# Mutating an antibody against a Bacteroidales MORN repeat protein

The surface covered by this antibody Fv, on a MORN repeat protein from Bacteroidales, consisted of several strands and two loops, one bearing an exposed glutamate and leucine, the other rich in charged residues. All structures and outcomes here were computed, and none was tested by experiment.

Target: MKSCTYTKDELGNDVAIYSNGFTFTGILNNSNPVKGTIKDDKGHLVYEGEIECDIYQYFQQYQKSGRTIKTKK

Starting Fv: VH: QVQLVESGPALVKPTQTLTLTCSFSGFSFDSDEVRLSWIRQPPGKALEWLALILGNDKKRYSSSLKTRLTISKDTSKSQVVLTMTNMDPVDTATYYCARMPRVAGDPEGRRGLWGRGTLVTVSS VL: QPVLTQPPSASGTPGQRVTISCSGSSSNIGEYVVSWYQQVPGTAPKLLIYGNIIRASGVPDRFSGSKSATSASLAISGLQSEDEADYYCAAVDSSLGGSKVFGGGTKLTVL

Structure prediction before any mutation:
Amino acid sequence: MKSCTYTKDELGNDVAIYSNGFTFTGILNNSNPVKGTIKDDKGHLVYEGEIECDIYQYFQQYQKSGRTIKTKK
Amino acid sequence: QVQLVESGPALVKPTQTLTLTCSFSGFSFDSDEVRLSWIRQPPGKALEWLALILGNDKKRYSSSLKTRLTISKDTSKSQVVLTMTNMDPVDTATYYCARMPRVAGDPEGRRGLWGRGTLVTVSS
Amino acid sequence: QPVLTQPPSASGTPGQRVTISCSGSSSNIGEYVVSWYQQVPGTAPKLLIYGNIIRASGVPDRFSGSKSATSASLAISGLQSEDEADYYCAAVDSSLGGSKVFGGGTKLTVL
């Protein structure tokens, strides 16, 4: 079971905070991440860019590798 | 090494303007990733937030005190300055400068750092 | 009167789990992230939790935060004598022009 809190940070920006402490900030469409930044529970960059698959796939890939997921450039 | 040091007068008379300086070192203060805040605590009482400033110069003030407060930065001196007008004995407190993390901020900012505080007594 | 309501005191014995509540409203905890601070008497406060559940760097995992509706809770498991301190919650309040507000604080005594 996944859980997610959609809330405002202390500056009033919209953020999604996941139960594992990962966060997303950026563009949301009906509470779905579209483009932005994913960080782990320590603030390390997981991914930044267009959200091209389910956000939990970014979490899973990062948790297995321990490395920032690169965008295609 | 990251440091925050508050400085200012220990004693202020009622109606005077208080000027407090937070000297910072060990980090860059030029983006919205870093914010410095002023918080005060009257003796034996709860914490009270006063104001914040971001490295890109965006500012926020306590709604109840906003007409009395001005926060600014002095890039050349690595300082943030708070002024508070029309001081009153109820403003007697320890004043803290603090660096607070943002949700989704940088890992180095996730530490949270407070200065030691400076006691300001307002008395005639 | 603090906008965020905390019990003025709490207590526990070493090894126990203690919770400290923070009651707010839809304009603060219901809308904005919660943070928690520890203040050992005579010292500056220290950040424990921000973003509702995220521990600040260096904070042991026996400290945890949670939020439900307009209330938040700080839990301390495996209570230790050095946990004796004052604890404050905080959140932004939209009804106060976006000001940050602190709870009144909870004095935790370790018996």

H: and L: mark the antibody's heavy and light chains, each numbered sequentially, and unprefixed residues belong to the target. Initially, both chains surrounded the E10–L11 loop, CDR-L1 paired with the backbone of K8, and CDR-H3 reached across to K39–H44. Each round was built on the best design so far, the current lead, and compared with it.

## Round 1: H:R35L/H:R111K

With H:R35L/H:R111K, predicted affinity was much higher. H:R35, in CDR-H1, had formed a salt bridge with E10, whereas leucine only brushed E10 and L11. Position H:111 had no steady contact before or after. H:R110 gained a hydrogen bond to T23, and H:G105 lost one to K39.

Burying charge costs hydration, so the salt bridge may have been worth little, but neither mutation was tested alone. This design became the current lead.

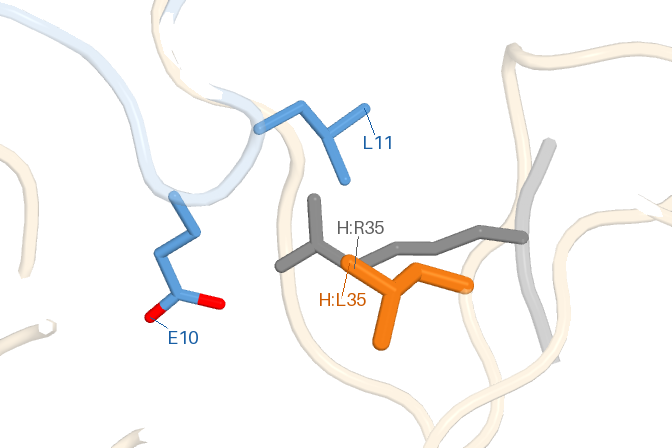
H:R35L beside E10 and L11, with the old side chain gray, the new one orange and target residues blue. Only one of the repeated predictions is pictured each time, with dashes for its possible hydrogen bonds; only those that persist from model to model count as bonds in the text.

## Round 2: H:R110P/L:I53R

H:R110P/L:I53R was predicted to be very damaging. H:R110, in CDR-H3, had hydrogen-bonded to T23 and the D41 backbone while lying against K42 and G43. Proline, short and lacking a donor, kept none of this. In CDR-L2, arginine traded packing on I17 and S19 for a bond to the S19 backbone. Either loss could have mattered.

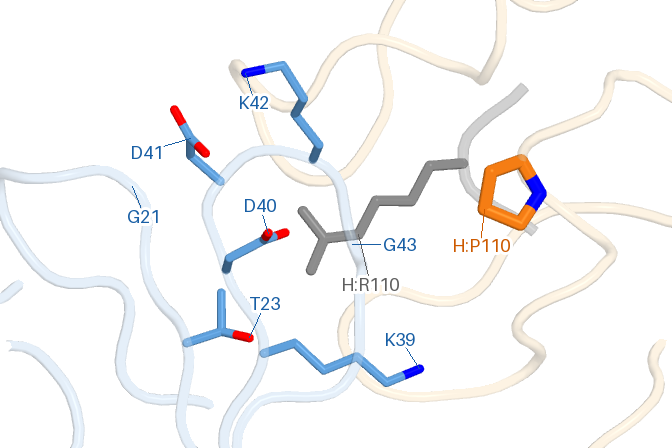
H:R110P with T23 and the K39–G43 segment.

## Round 3: H:A104G/H:D106T/H:P107T/L:I53V

The combination H:A104G/H:D106T/H:P107T/L:I53V was predicted to be harmless, though no improvement. Glycine preserved the backbone bond from H:104 to K39, H:T106 stayed peripheral, and H:T107 rested on G43 and H44 as proline had. The shorter L:V53 loosened its contact with I17 and S19, while L:I54 picked up G21. These positions apparently accepted small side chains, but the current lead was retained.

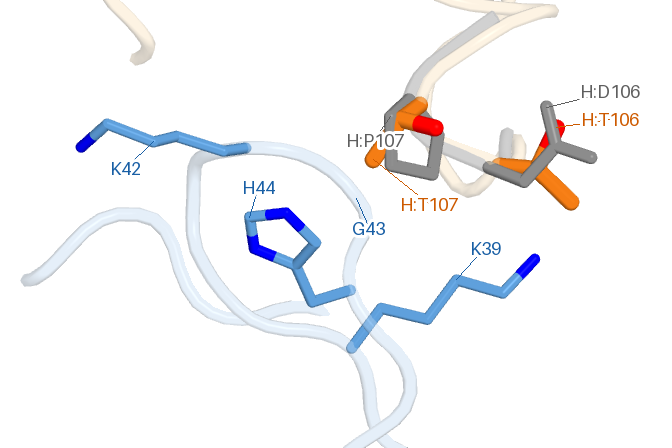
H:P107T and H:D106T near K39, K42, G43 and H44.

## Round 4: H:L35W/H:G105Y

The H:L35W/H:G105Y variant was predicted to bind far more weakly. Tryptophan packed against E10 and L11, which leucine had only grazed, and the previously marginal H:105 made a backbone bond to K39. However, H:R110 slipped off K42. The added contacts did not explain the result, although two large rings may have strained the fit.

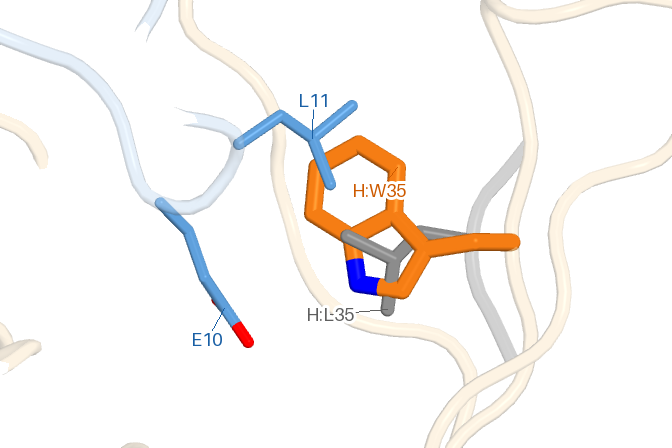
H:L35W beside E10 and L11, with the old binder laid onto the new pose.

## Round 5: H:D106F/L:E31G

Predicted affinity was about the same with H:D106F/L:E31G. Phenylalanine leaned on K39, which aspartate had hardly reached. In CDR-L1, glycine gave up packing on K8 but kept the bonds to T7 and K8, since these used the antibody's main chain. H:V103 and L:V33 gained contact with E10, perhaps offsetting the lost H:R110–T23 bond and L:K100–E10 salt bridge. Neither mutation was kept.

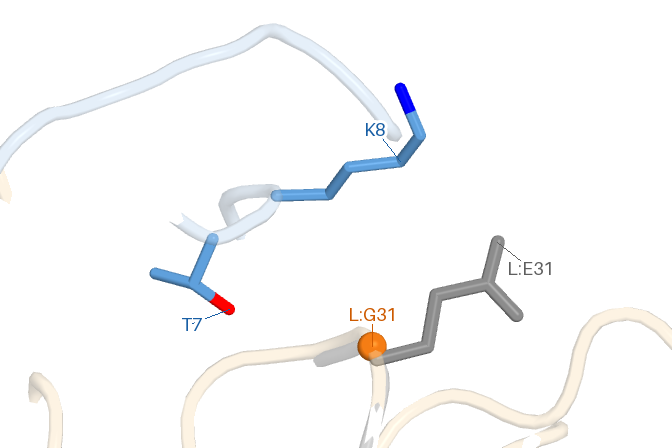
L:E31G next to T7 and K8.

## Round 6: H:L35M/H:R102K/H:G105R/L:S35A

H:L35M/H:R102K/H:G105R/L:S35A was expected to hurt considerably. Methionine added packing on E10 and L11. H:K102 stayed on L11 without arginine's salt bridge to D9, and L:A35 lost serine's faint contact with E10. H:R105 bonded to K39 and K42, while H:R110 let go of T23 and G43. The new arginine may have disturbed its neighbour, but four simultaneous mutations left the cause uncertain.

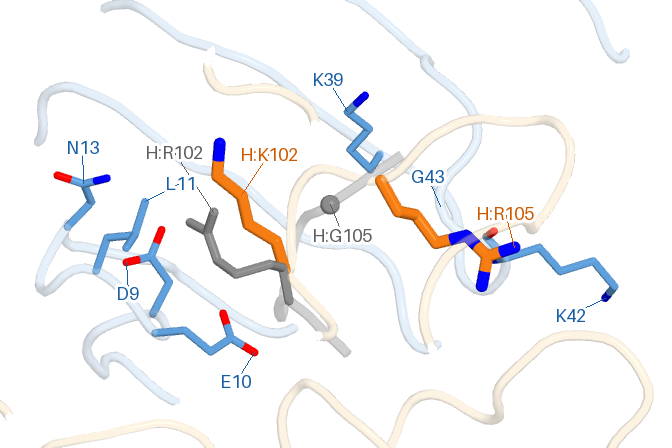
H:R102K and H:G105R with D9, L11, K39 and K42.

## Round 7: H:R110D/L:Y32E

Predicted affinity was far lower for H:R110D/L:Y32E. The complex could not be modelled reliably, so its contacts were unknown. The pair removed both the arginine network around T23 and D41 and the tyrosine lying against K8. Aspartate cannot donate arginine's hydrogen bonds and might be repelled by D40 and D41.

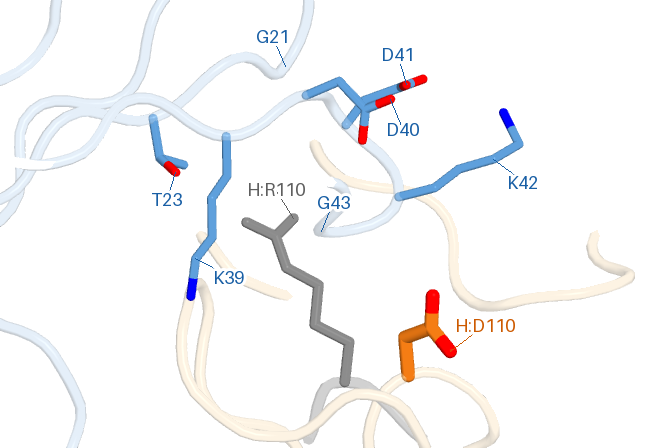
H:R110D near T23 and D40–G43, with the variant laid onto the earlier design's pose.

## Round 8: H:A104I/H:G105W/L:N52Q/L:K100R

H:A104I/H:G105W/L:N52Q/L:K100R was predicted to be severely harmful. No dependable binding arrangement emerged. Previously, H:A104 and H:G105 had sat by K39, L:N52 had skimmed T5, T7 and I17, and L:K100 had paired with E10. All four replacements were larger, and crowding at the CDR-H3 tip was one plausible cause.

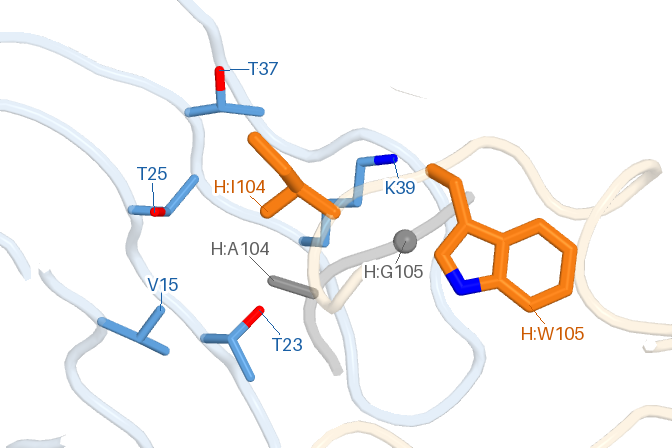
H:A104I and H:G105W with V15, T23, T25 and K39.

## Round 9: H:D106F/H:R110D

With H:D106F/H:R110D, the antibody was predicted to bind much more weakly. Neither new residue held a steady contact, so the hold of H:110 on T23 and D41–G43 was gone. Because H:D106F had been tolerated in round 5, losing the arginine was the likelier cause.

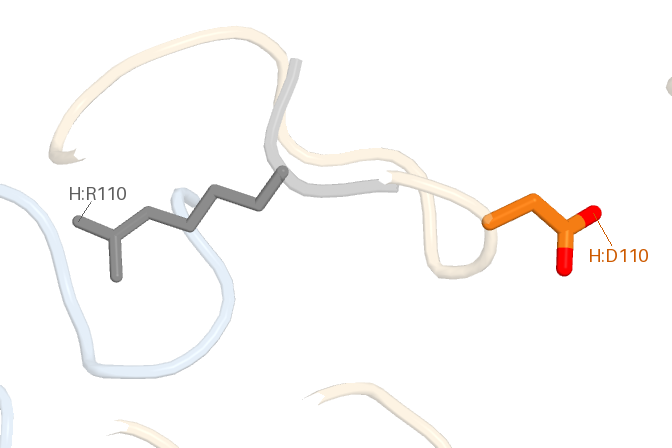
H:R110D, with the old binder laid onto the new pose and no target residue close enough to draw.

## Round 10: H:V103Y/L:Y32D/L:V33D/L:V92Y

H:V103Y/L:Y32D/L:V33D/L:V92Y lowered predicted affinity sharply. The pose became too uncertain to interpret. In the current lead, H:V103 covered D9, V15 and I17, L:Y32 lay on K8, L:V33 on T7 and D9, and L:V92 on E10. Tyrosines may have overfilled the valine sites, and the aspartates would have brought negative charge close to D9 and E10.

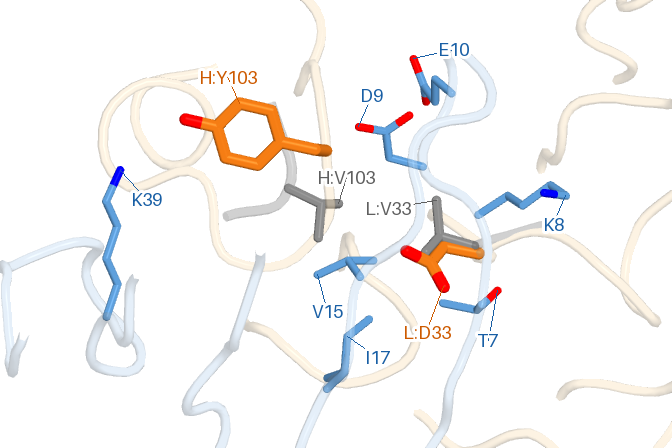
H:V103Y and L:V33D near T7–E10, V15 and I17, with the variant laid onto the earlier design's pose.

## Round 11: L:V33I/L:N52V

The pair L:V33I/L:N52V was predicted to be tolerated, with no real gain. Isoleucine, branched and nonpolar like valine, preserved backbone pairing with K8 and packing on D9, and added a backbone bond to T7. Position L:52 stayed marginal, now brushing only I17. Framework residue L:K67 gained a bond to T7, while H:V103 left I17 and H:R110 left K42. The current lead stood.

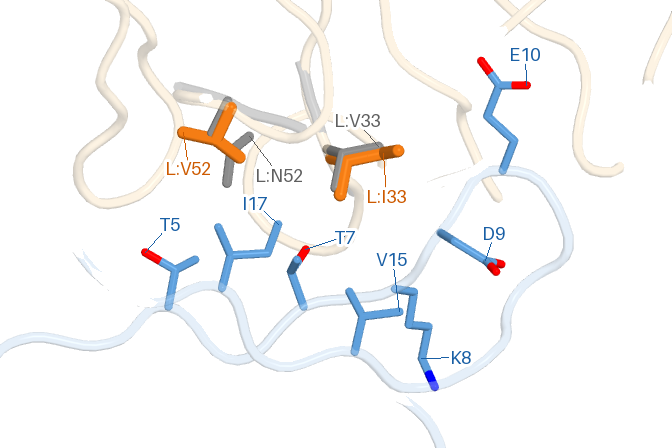
L:V33I and L:N52V with T7, K8, D9 and I17.

## Round 12: H:F29L/H:R102H/H:D106T/L:N52I

H:F29L/H:R102H/H:D106T/L:N52I was predicted to bind more tightly. Histidine kept the packing of H:102 on L11 but dropped the salt bridge to D9. H:29 remained out of contact, and H:106 and L:52 still only skirted the target. L:K100 lost its salt bridge to E10, yet H:V103 bonded to E10 through its backbone, L:V33 packed against it, and L:K67 bonded to T7.

A subtle reseating may have outweighed the lost ion pairs, though no single mutation could be credited. All four were carried into the new current lead.

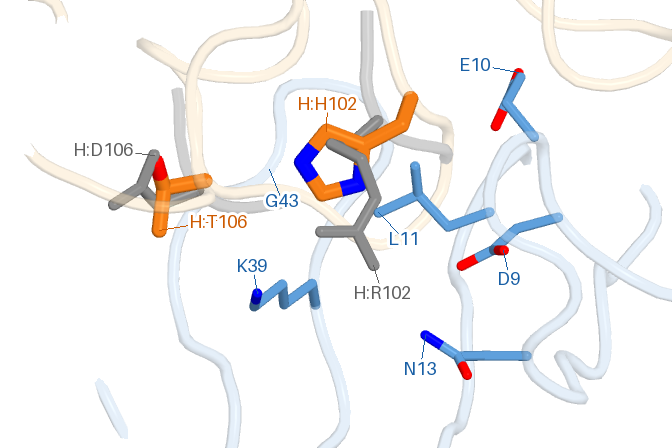
H:R102H and H:D106T with D9, L11, K39 and G43.

## Round 13: H:P107D/L:V33S

H:P107D/L:V33S was expected to hurt. Aspartate largely withdrew from G43 and H44, where proline had rested. Serine kept backbone pairing with K8 and added a bond to T7, but lost valine's packing on D9 and E10. Bonds from H:A104 to K39 and from H:R110 to D40 and D41 also disappeared. Given the earlier tolerance of H:T107 and L:I33, both sites seemed to prefer some nonpolar surface.

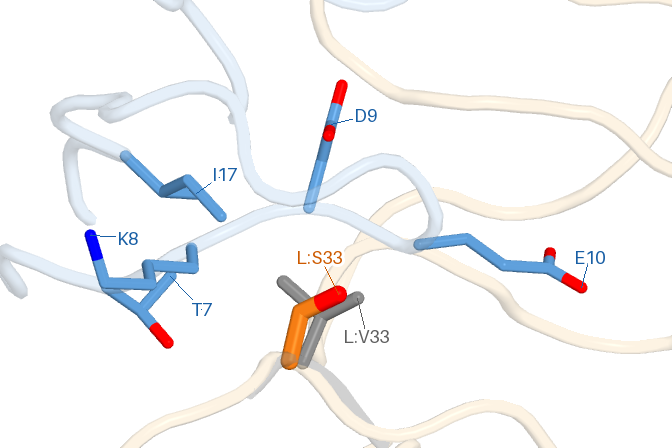
L:V33S beside T7–E10.

## Round 14: H:R110Y/L:Y32R

Predicted affinity fell steeply with H:R110Y/L:Y32R. L:R32 kept tyrosine's contact with K8 and added bonds to T7 and the D9 backbone. H:Y110, however, made no lasting contact with T23 or D40–G43, and H:P107 came away from G43 and H44. Releasing that loop probably cost more than the new bonds supplied.

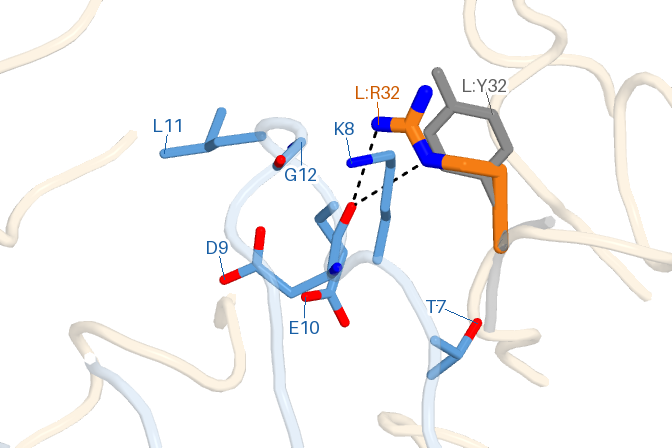
L:Y32R alongside T7, K8 and D9.

## Round 15: H:P101N/H:A104Y/L:V33S/L:V92D

H:P101N/H:A104Y/L:V33S/L:V92D was predicted to be highly damaging. Without a trustworthy pose, only the former contacts offered clues. H:P101 had grazed E10, H:A104 had bonded to K39, and both valines had packed on E10. Bulk beside K39, an acid facing E10 and the loss of proline's rigidity were all possible causes.

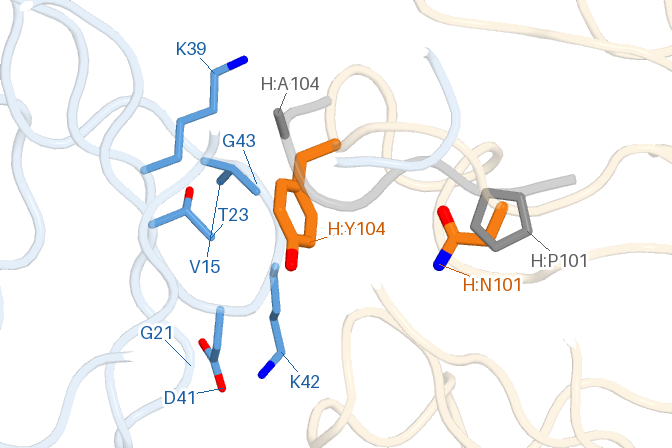
H:A104Y and H:P101N with V15, T23 and K39, with the variant laid onto the earlier design's pose.

## Round 16: H:P101Y/L:I54Q

The H:P101Y/L:I54Q design had far lower predicted affinity. Tyrosine, like proline, only brushed E10, while glutamine turned a glancing contact with G21 into a bond to its backbone. H:L35 lost L11, and H:R110 lost T23. The mutated residues' own contacts did not explain the drop, but proline may have been shaping CDR-H3.

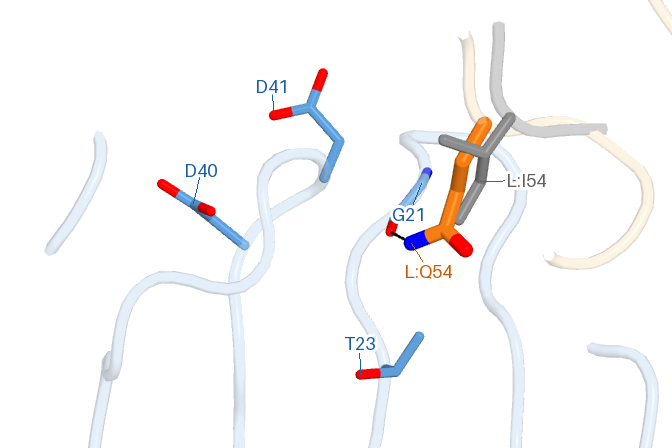
L:I54Q near G21, T23, D40 and D41.

## What the predictions favored

The best design came from round 12 and carried H:F29L/H:R35L/H:R102H/H:D106T/H:R111K/L:N52I. Its interface was modelled confidently, and its predicted affinity was far higher than that of the starting Fv.

Final Fv: VH: QVQLVESGPALVKPTQTLTLTCSFSGFSLDSDEVLLSWIRQPPGKALEWLALILGNDKKRYSSSLKTRLTISKDTSKSQVVLTMTNMDPVDTATYYCARMPHVAGTPEGRKGLWGRGTLVTVSS VL: QPVLTQPPSASGTPGQRVTISCSGSSSNIGEYVVSWYQQVPGTAPKLLIYGIIIRASGVPDRFSGSKSATSASLAISGLQSEDEADYYCAAVDSSLGGSKVFGGGTKLTVL

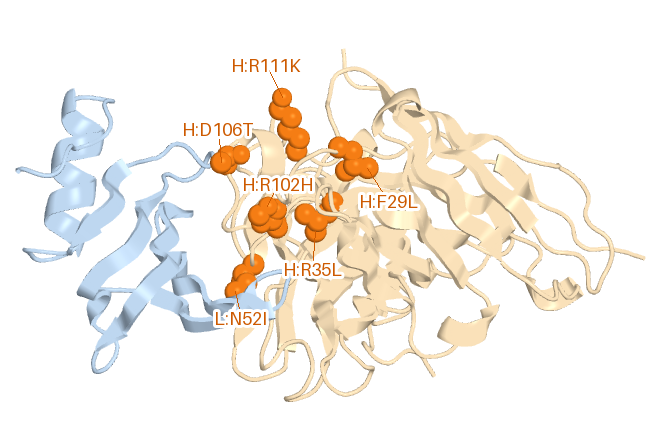
The final complex, with the target pale blue, the binder pale orange and side chains that differ from the start shown as orange spheres.

The predictions favored enclosing L11 with H:L35, H:L54, H:R60 and H:H102, and flanking D9 and E10 with compact nonpolar residues at H:103, L:33 and L:92. Salt bridges to these two acids appeared dispensable. Along T7 and K8, the favored designs used CDR-L1 backbone bonds, with L:Y32 against K8.

At the other loop, the predictions favored the long, hydrogen-bond-donating H:R110, since every variant replacing it fared much worse. They also favored small residues at H:104 and H:105 beside K39, proline at H:101, and proline or threonine at H:107. Because mutations were always tested together, these preferences remained inferences. The mutations to avoid appeared to be added bulk at H:104 and H:105, acids facing D9, E10 or D40–D41, and new contacts gained at the expense of the H:R110 network.